The target, an acylphosphatase from Bacillaceae: MKYVRIHVRGRVQGVGFRFFTQQLAMEHHVFGWVRNEDDGSVLIEATADDQDMKNFITQIKQGPSRFAKVQEADVTKLKGDPGFTSFGIKG

The starting design, a 91-residue minibinder: MKKKKKKKLTPEQEKELAEEAQKILEMLKSGKIDPEEFIKKFRELYEKFGKNSPQLRIAYKSFVQNVENENLSDKQILSLAEDYVFALLNQ

Predicted structure:
């Protein structure tokens, strides 16, 4: 199981990004959350098995919808187990 | 079996849903709607079209769950609403 933080920059707010990210997470059995940041970026924390996480990150970098334009996706591996049991939208 | 089984909106219902959702999106972008008004309008869409739209049922239930579970401010609720309505229009 992998635990990561993904910091996404680009045209990623107001274009359904959080909704499609939540749908994508459910599709790939990813748990965690997604949140809009005040600077226009989007922050994600996620846990998943190795292959599901790889697929999830790939799809996030491509944009979870055709209206999002991801310019940067900074992925940081985190330690520990946050105990996520669902994928929520925190803000 | 793919995404839909037996129920879907008619073309007329799809057009009506899209027209109503577009009006709501314009109200969100112009700041002419508060969270209580938005939730009422979203519930009305769900009640009117939800039986024949799995996507609308998923979106509405997910929105309500996120608002109930995540202790969002009014601004955060309206920001989230914009993502959900955008997603409905652009599925």
């Amino acid at each position: 199981m992998k635990y990561v933080r993904i910091h996404v920059r680009g045209r990623v707010q107001g274009v359904g990004f959080r909704f499609f990210t939540q749908q994508l997470a459910m599709e790939h059995h990813v748990f965690g959350w997604v949140r809009n940041e005040d600077d226009g970026s989007v922050l994600i924390e996620a846990t998943a098995d190795d292959q599901d996480m790889k697929n999830f990150i790939t799809q996030i970098k491509q944009g979870p919808s055709r209206f999002a334009k991801v310019q940067e996706a900074d992925v940081t591996k985190l330690k520990g187990d946050p105990g996520f049991t669902s994928f929520g939208i925190k803000g | 079996m793919k995404k839909k089984k037996k129920k879907k909106l008619t073309p007329e219902q799809e057009k009506e849903l899209a027209e109503e959702a577009q009006k709501i999106l314009e109200m969100l972008k112009s700041g002419k709607i508060d969270p209580e008004e938005f939730i009422k309008k979203f519930r009305e869409l769900y009640e009117k079209f939800g039986k024949n739209s799995p996507q609308l049922r998923i979106a509405y239930k997910s929105f309500v769950q996120n608002v109930e579970n995540e202790n969002l401010s009014d601004k955060q609720i309206l920001s989230l609403a914009e993502d959900y309505v955008f997603a409905l229009l652009n599925q």

The site comprised the target's Q13–G16 loop, the following helix from F17 to Q23, strand residue N36, loop residue F67 and the G88–G91 tail. The binder faced it with helices 3 and 4. Every structure and outcome described here was computed, and none was measured. Each variant was built on, and compared with, the best design so far, called the template. Mutations always refer to the binder.

## Variant 1: D83S and Y84V

Together, D83S and Y84V were predicted to destabilize the complex severely, and no reliable binding mode emerged. In helix 4, D83 had hydrogen-bonded to the backbone of target G14, G16 and R18 and formed a salt bridge with R18. Y84 had lain against target F19 and I89 and hydrogen-bonded to Q22. Serine lacks the charge and valine the reach, so either could have been responsible. The starting design remained the template.

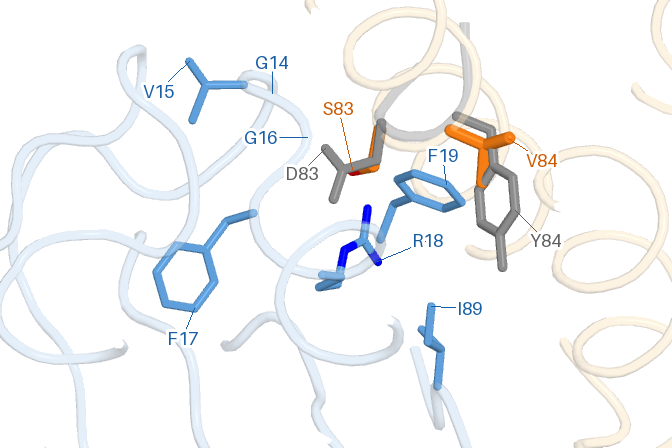
D83S and Y84V laid onto the earlier design's pose near target G14–F19 and I89, with old side chains gray, new ones orange and target residues blue. In every panel, a dashed line is a polar contact in that particular model; the text counts only contacts that most of the models share.

## Variant 2: S79D and F86G

With S79D and F86G, the modelled interface deteriorated sharply, leaving the binder's placement uncertain. In helix 4, S79 had hydrogen-bonded to target R18, while F86 had covered target V15 and F67. Glycine removes that nonpolar cover and tends to weaken helices, although the aspartate may also have contributed. Neither mutation was kept.

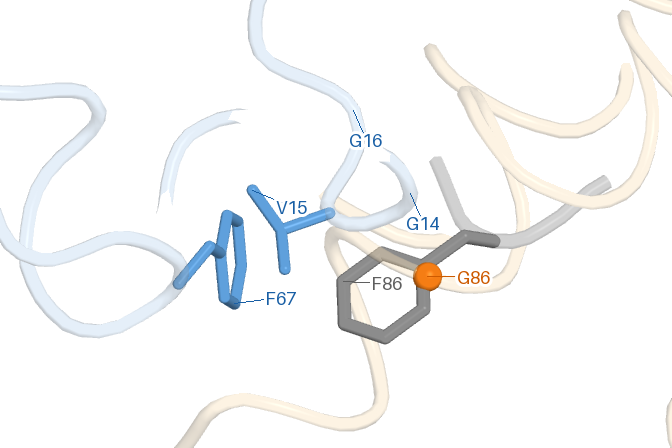
F86G beside target G14, V15, G16 and F67.

## Variant 3: L80F and D83E

The variant carrying L80F and D83E was predicted to bind far more weakly and was discarded. It gave no dependable model of the complex. L80 had rested against target I89, one helical turn from D83. Glutamate preserves the charge but adds a methylene, which might misplace the carboxylate against the target's loop. The bulkier phenylalanine was an equally plausible cause.

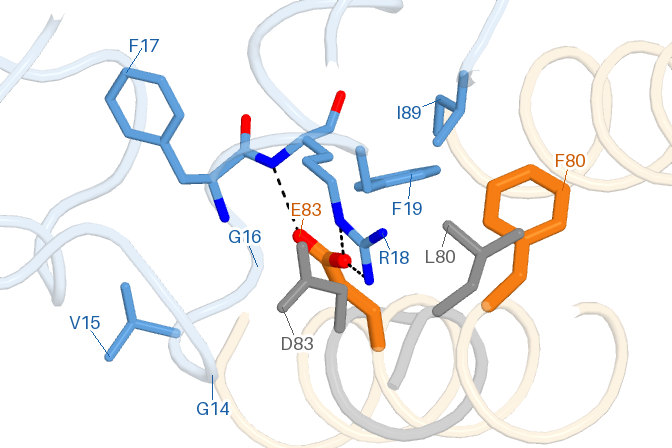
D83E and L80F with target G14–F19 and I89.

## Variant 4: D83S and F86M

Combining D83S with F86M was predicted to be strongly deleterious, and the template was unchanged. The binder could not be placed with confidence. It had lost both the carboxylate facing target R18 and the ring against target V15 and F67. Flexible methionine may replace a flat ring poorly, but its effect could not be separated from that of the serine.

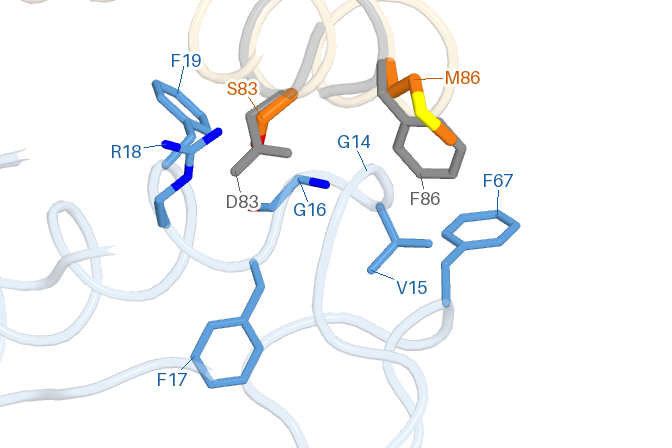
D83S and F86M laid onto the earlier design's pose, near target G14–F19 and F67.

## Variant 5: N90A

N90A was predicted to stabilize the complex and entered the template. At the end of helix 4, alanine preserved the contact that asparagine had made with target F67, and its backbone gained a hydrogen bond to target R66. A small, nonpolar, helix-favoring residue probably suited this aromatic neighbor better than a polar amide did.

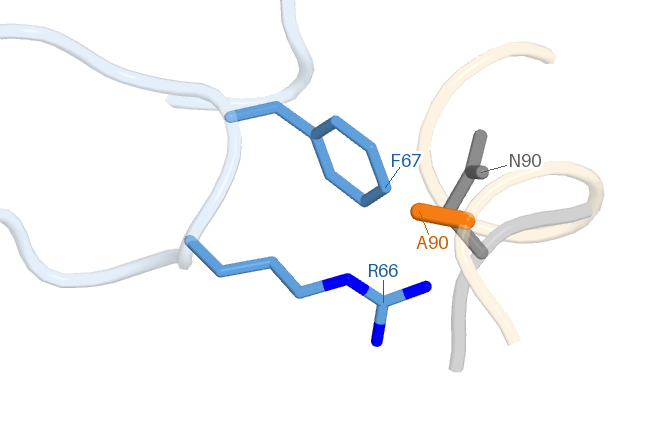
N90A next to target R66 and F67.

## Variant 6: A59I

The modelled interface improved with A59I, which was carried forward alongside N90A. Both residues at this helix 3 position touched target F19, but the larger isoleucine presumably buried more of the ring. Elsewhere, binder S79 gained a hydrogen bond to target N36.

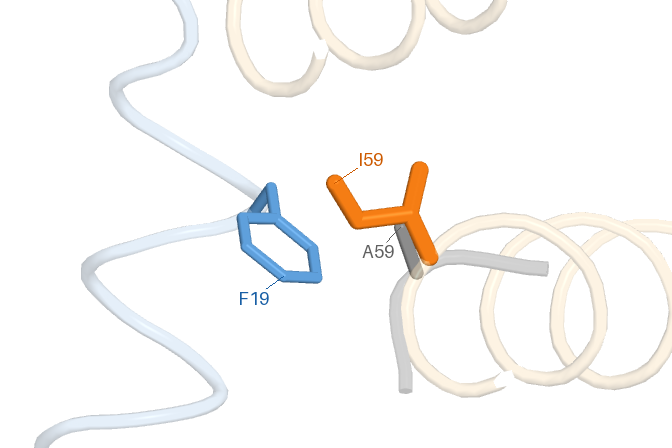
A59I against target F19.

## Variant 7: E82D

E82D was predicted to diminish binding greatly and was rejected. In the template, E82 in helix 4 had lain against target G14, whereas the variant had no well-defined binding mode. The charge was unchanged, so the shorter reach of aspartate or its lower helix propensity may have mattered. That modest contact alone did not explain so large an effect.

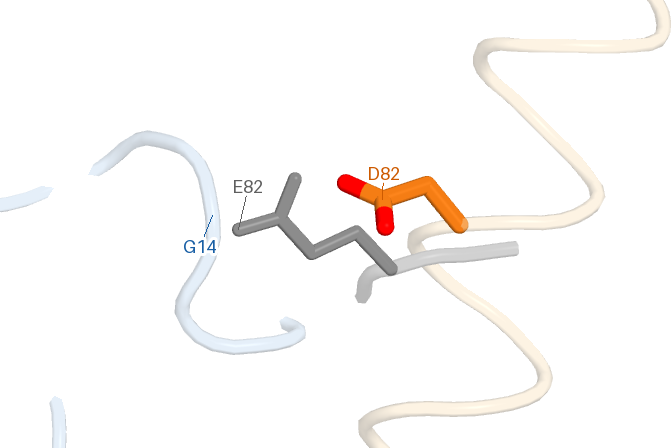
E82D beside target G14.

## Variant 8: N66L and L80Q

The pair N66L and L80Q was predicted to destabilize the complex severely, and no trustworthy arrangement was found. N66 in helix 3 had hydrogen-bonded to target Q22, and both it and L80 had contacted target I89. Leucine cannot make that hydrogen bond, while glutamine puts a polar group against a nonpolar side chain. Either mismatch could have been costly, and both mutations were dropped.

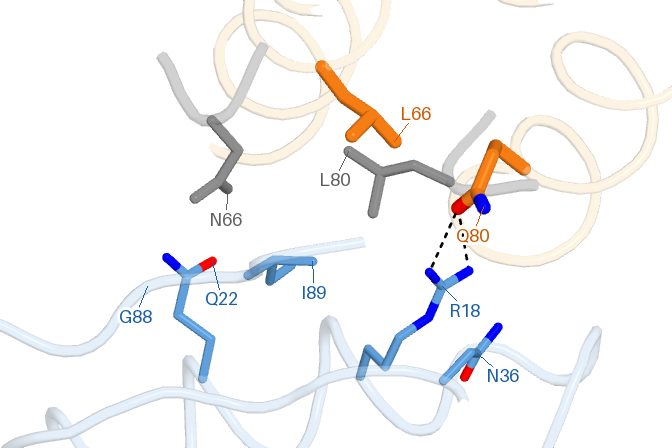
L80Q and N66L with target R18, Q22, N36, G88 and I89.

## Variant 9: E70L

With E70L, the binder was predicted to bind much more weakly, so the template kept its glutamate. E70 in helix 3 had contacted target I89 and formed a salt bridge with target K90. Leucine lost that pairing and only grazed I89. Binder N66 also lost its hydrogen bond to target Q22, and binder Q76 its contact with target G91, suggesting that the glutamate had helped to position the target's tail.

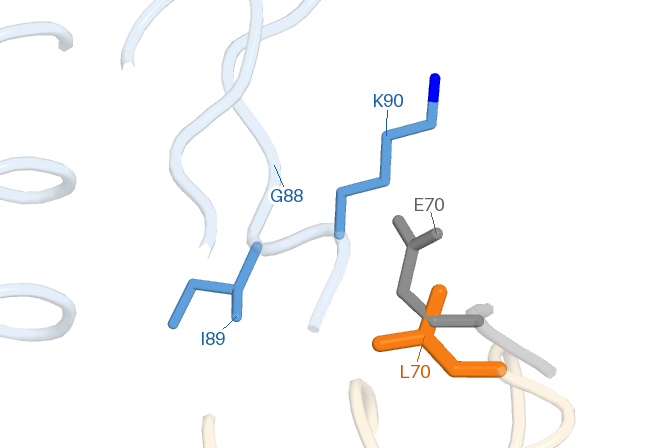
E70L near target G88, I89 and K90.

## Variant 10: I77K and S79D

Introducing I77K and S79D made the modelled interface deteriorate greatly, and neither was retained. Position 77 in helix 4 had no persistent target contact with either residue. D79 formed a salt bridge with target R18 but lost serine's hydrogen bond to target N36. Despite some gains elsewhere, binder E70, Q76 and D83 lost contacts with target I89, G91 and V15, respectively. A second acid near D83 may have disturbed the arrangement around R18, or the lysine may have upset the binder's own packing.

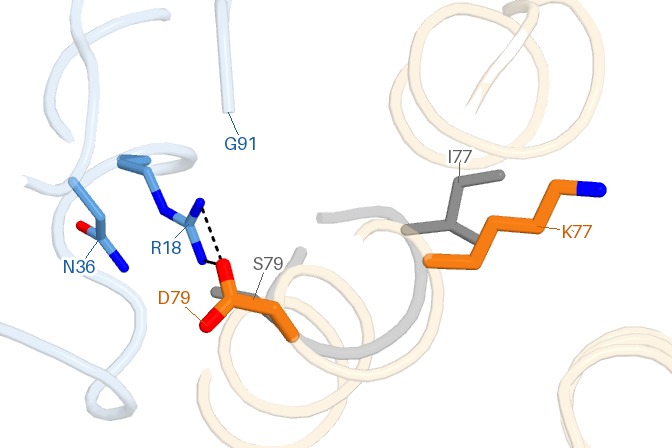
S79D and I77K with target R18, N36 and G91.

## Variant 11: L80F

On its own, L80F was predicted to be strongly deleterious and was set aside. The ring reached target R18 and G91 as well as I89, and new contacts appeared elsewhere. However, binder N66 lost its hydrogen bond to target Q22, while binder E70 and Q76 lost their contacts with the target's tail. The extra bulk probably displaced these neighbors, and it might also have sufficed to explain variant 3.

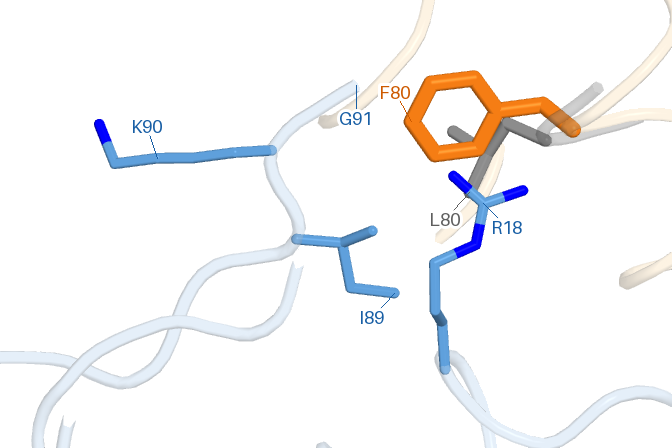
L80F among target R18, I89, K90 and G91.

## Variant 12: S62L and D83S

S62L with D83S was predicted to diminish binding drastically, and the template stood. No convincing docked structure was obtained. Leucine removed the hydroxyl through which S62 in helix 3 had bonded to target Q22, and serine again removed the carboxylate at position 83. Because D83S never appeared alone, its share of the effect remained unknown.

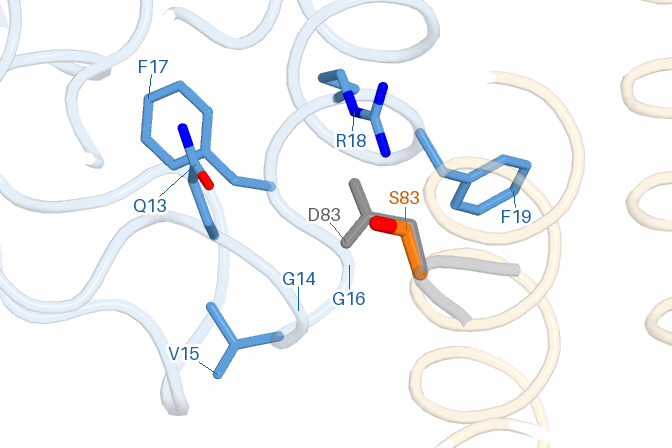
D83S laid onto the earlier design's pose, beside target Q13–F19.

## Variant 13: D83K

The single mutation D83K was predicted to destabilize the complex severely and was not adopted. The binder's position became uncertain. In the template, aspartate had accepted hydrogen bonds from the backbone of target G14, V15, G16 and R18 and paired with the R18 side chain. Lysine brought a positive charge to a pocket suited to an anion. Together with the serine and glutamate variants, this suggested a need for a short acidic side chain.

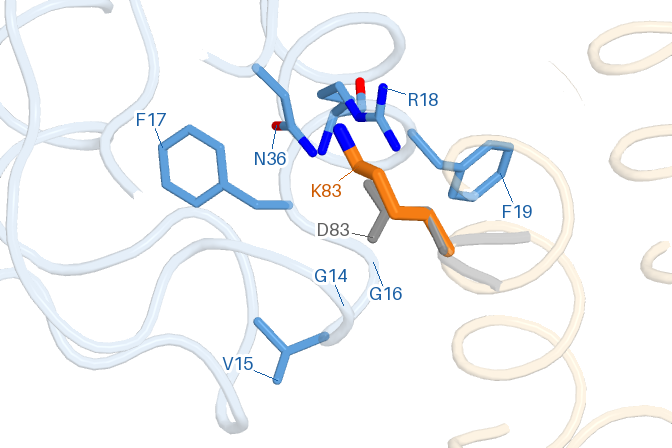
D83K laid onto the earlier design's pose, near target G14–F19 and N36.

## Variant 14: L25Q and Y84F

L25Q and Y84F together were predicted to boost binding, and both joined the template. Position 25 in helix 1 made no lasting target contact before or after. F84 kept the contacts with target F19 and I89 but gave up the hydrogen bond to target Q22. Binder N66 gained a hydrogen bond to the backbone of target I89, while S79 and D83 lost theirs to target N36 and V15. The ring thus appeared to matter more than the hydroxyl, although neither mutation could be credited individually.

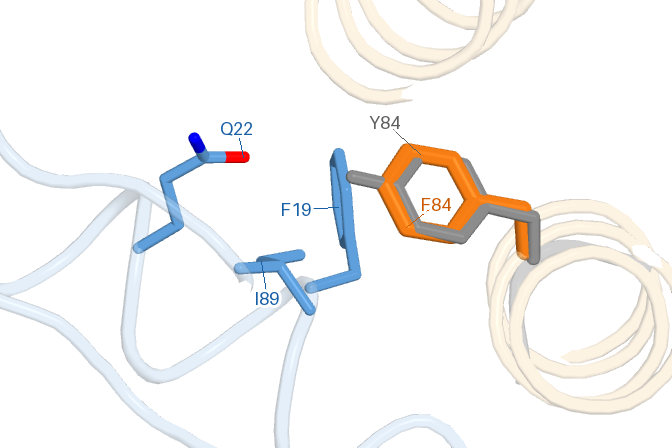
Y84F with target F19, Q22 and I89.

## Variant 15: I58V

I58V was predicted to be neutral, so the template retained isoleucine. Both side chains at this helix 3 position touched target F19, suggesting that the additional carbon of isoleucine contributed little.

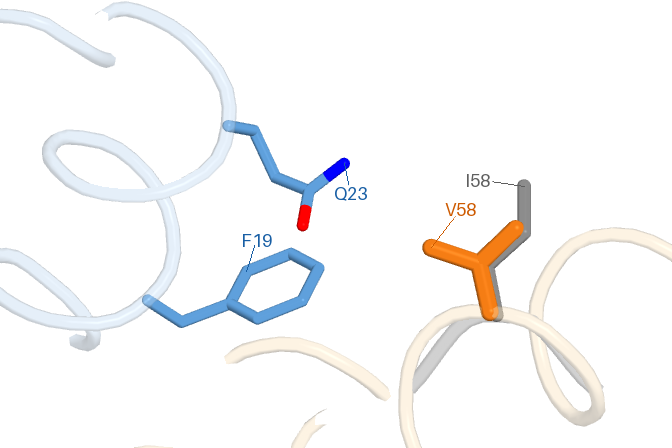
I58V near target F19 and Q23.

## Variant 16: Q91S

The modelled interface was essentially unchanged by Q91S, which was not carried forward. The binder's terminal glutamine had only brushed target F20, and serine made no consistent contact. Binder D83 gained a hydrogen bond to the backbone of target F17, without an evident overall benefit.

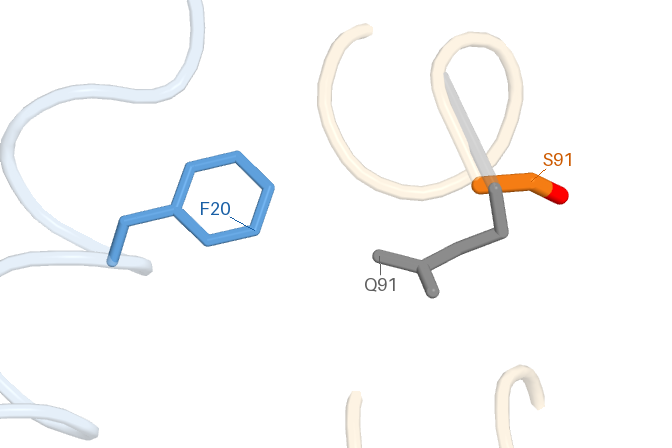
Q91S near target F20.

## What the predictions favor

The best design was variant 14, which carried L25Q, A59I, Y84F and N90A and was predicted to bind far more tightly than the starting design.

Its sequence: MKKKKKKKLTPEQEKELAEEAQKIQEMLKSGKIDPEEFIKKFRELYEKFGKNSPQLRIIYKSFVQNVENENLSDKQILSLAEDFVFALLAQ

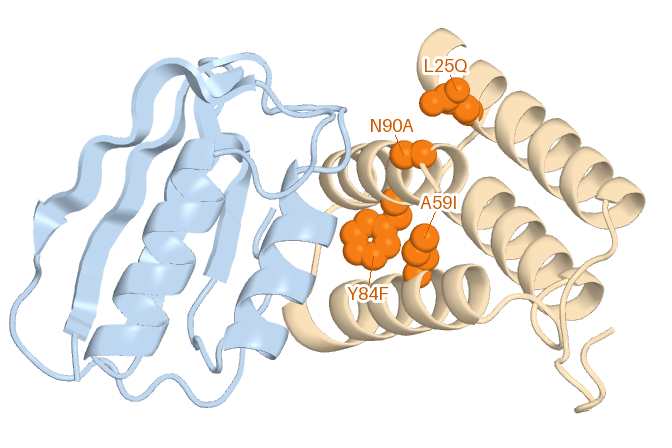
The whole final complex, with the target pale blue, the binder pale orange and the side chains that differ from the start as orange spheres.

The predictions favored a central aspartate at binder position 83, facing the backbone of the target's G14–R18 segment and the R18 side chain. Nonpolar residues surrounded it. Binder I58, I59, F84 and A87 covered target F19, with isoleucine preferred to alanine at 59 and valine tolerated at 58. Binder F86 lay against target V15 and F67, and alanine was preferred to asparagine at 90, also beside F67.

Toward the target's tail, the models favored leucine at 80 against I89 and glutamate at 70 near I89 and K90. Glutamate was also preferred to aspartate at 82, near target G14. Binder S62 and N66 supplied hydrogen bonds to target Q22, and S79 to target R18, although these positions were changed only in pairs with others.

The clearest changes to avoid were a positive charge at 83, an aromatic ring at 80, a shorter acid at 82 and leucine in place of the acid at 70. Added contacts were no guarantee of tighter predicted binding when they came at the expense of those along the target's tail.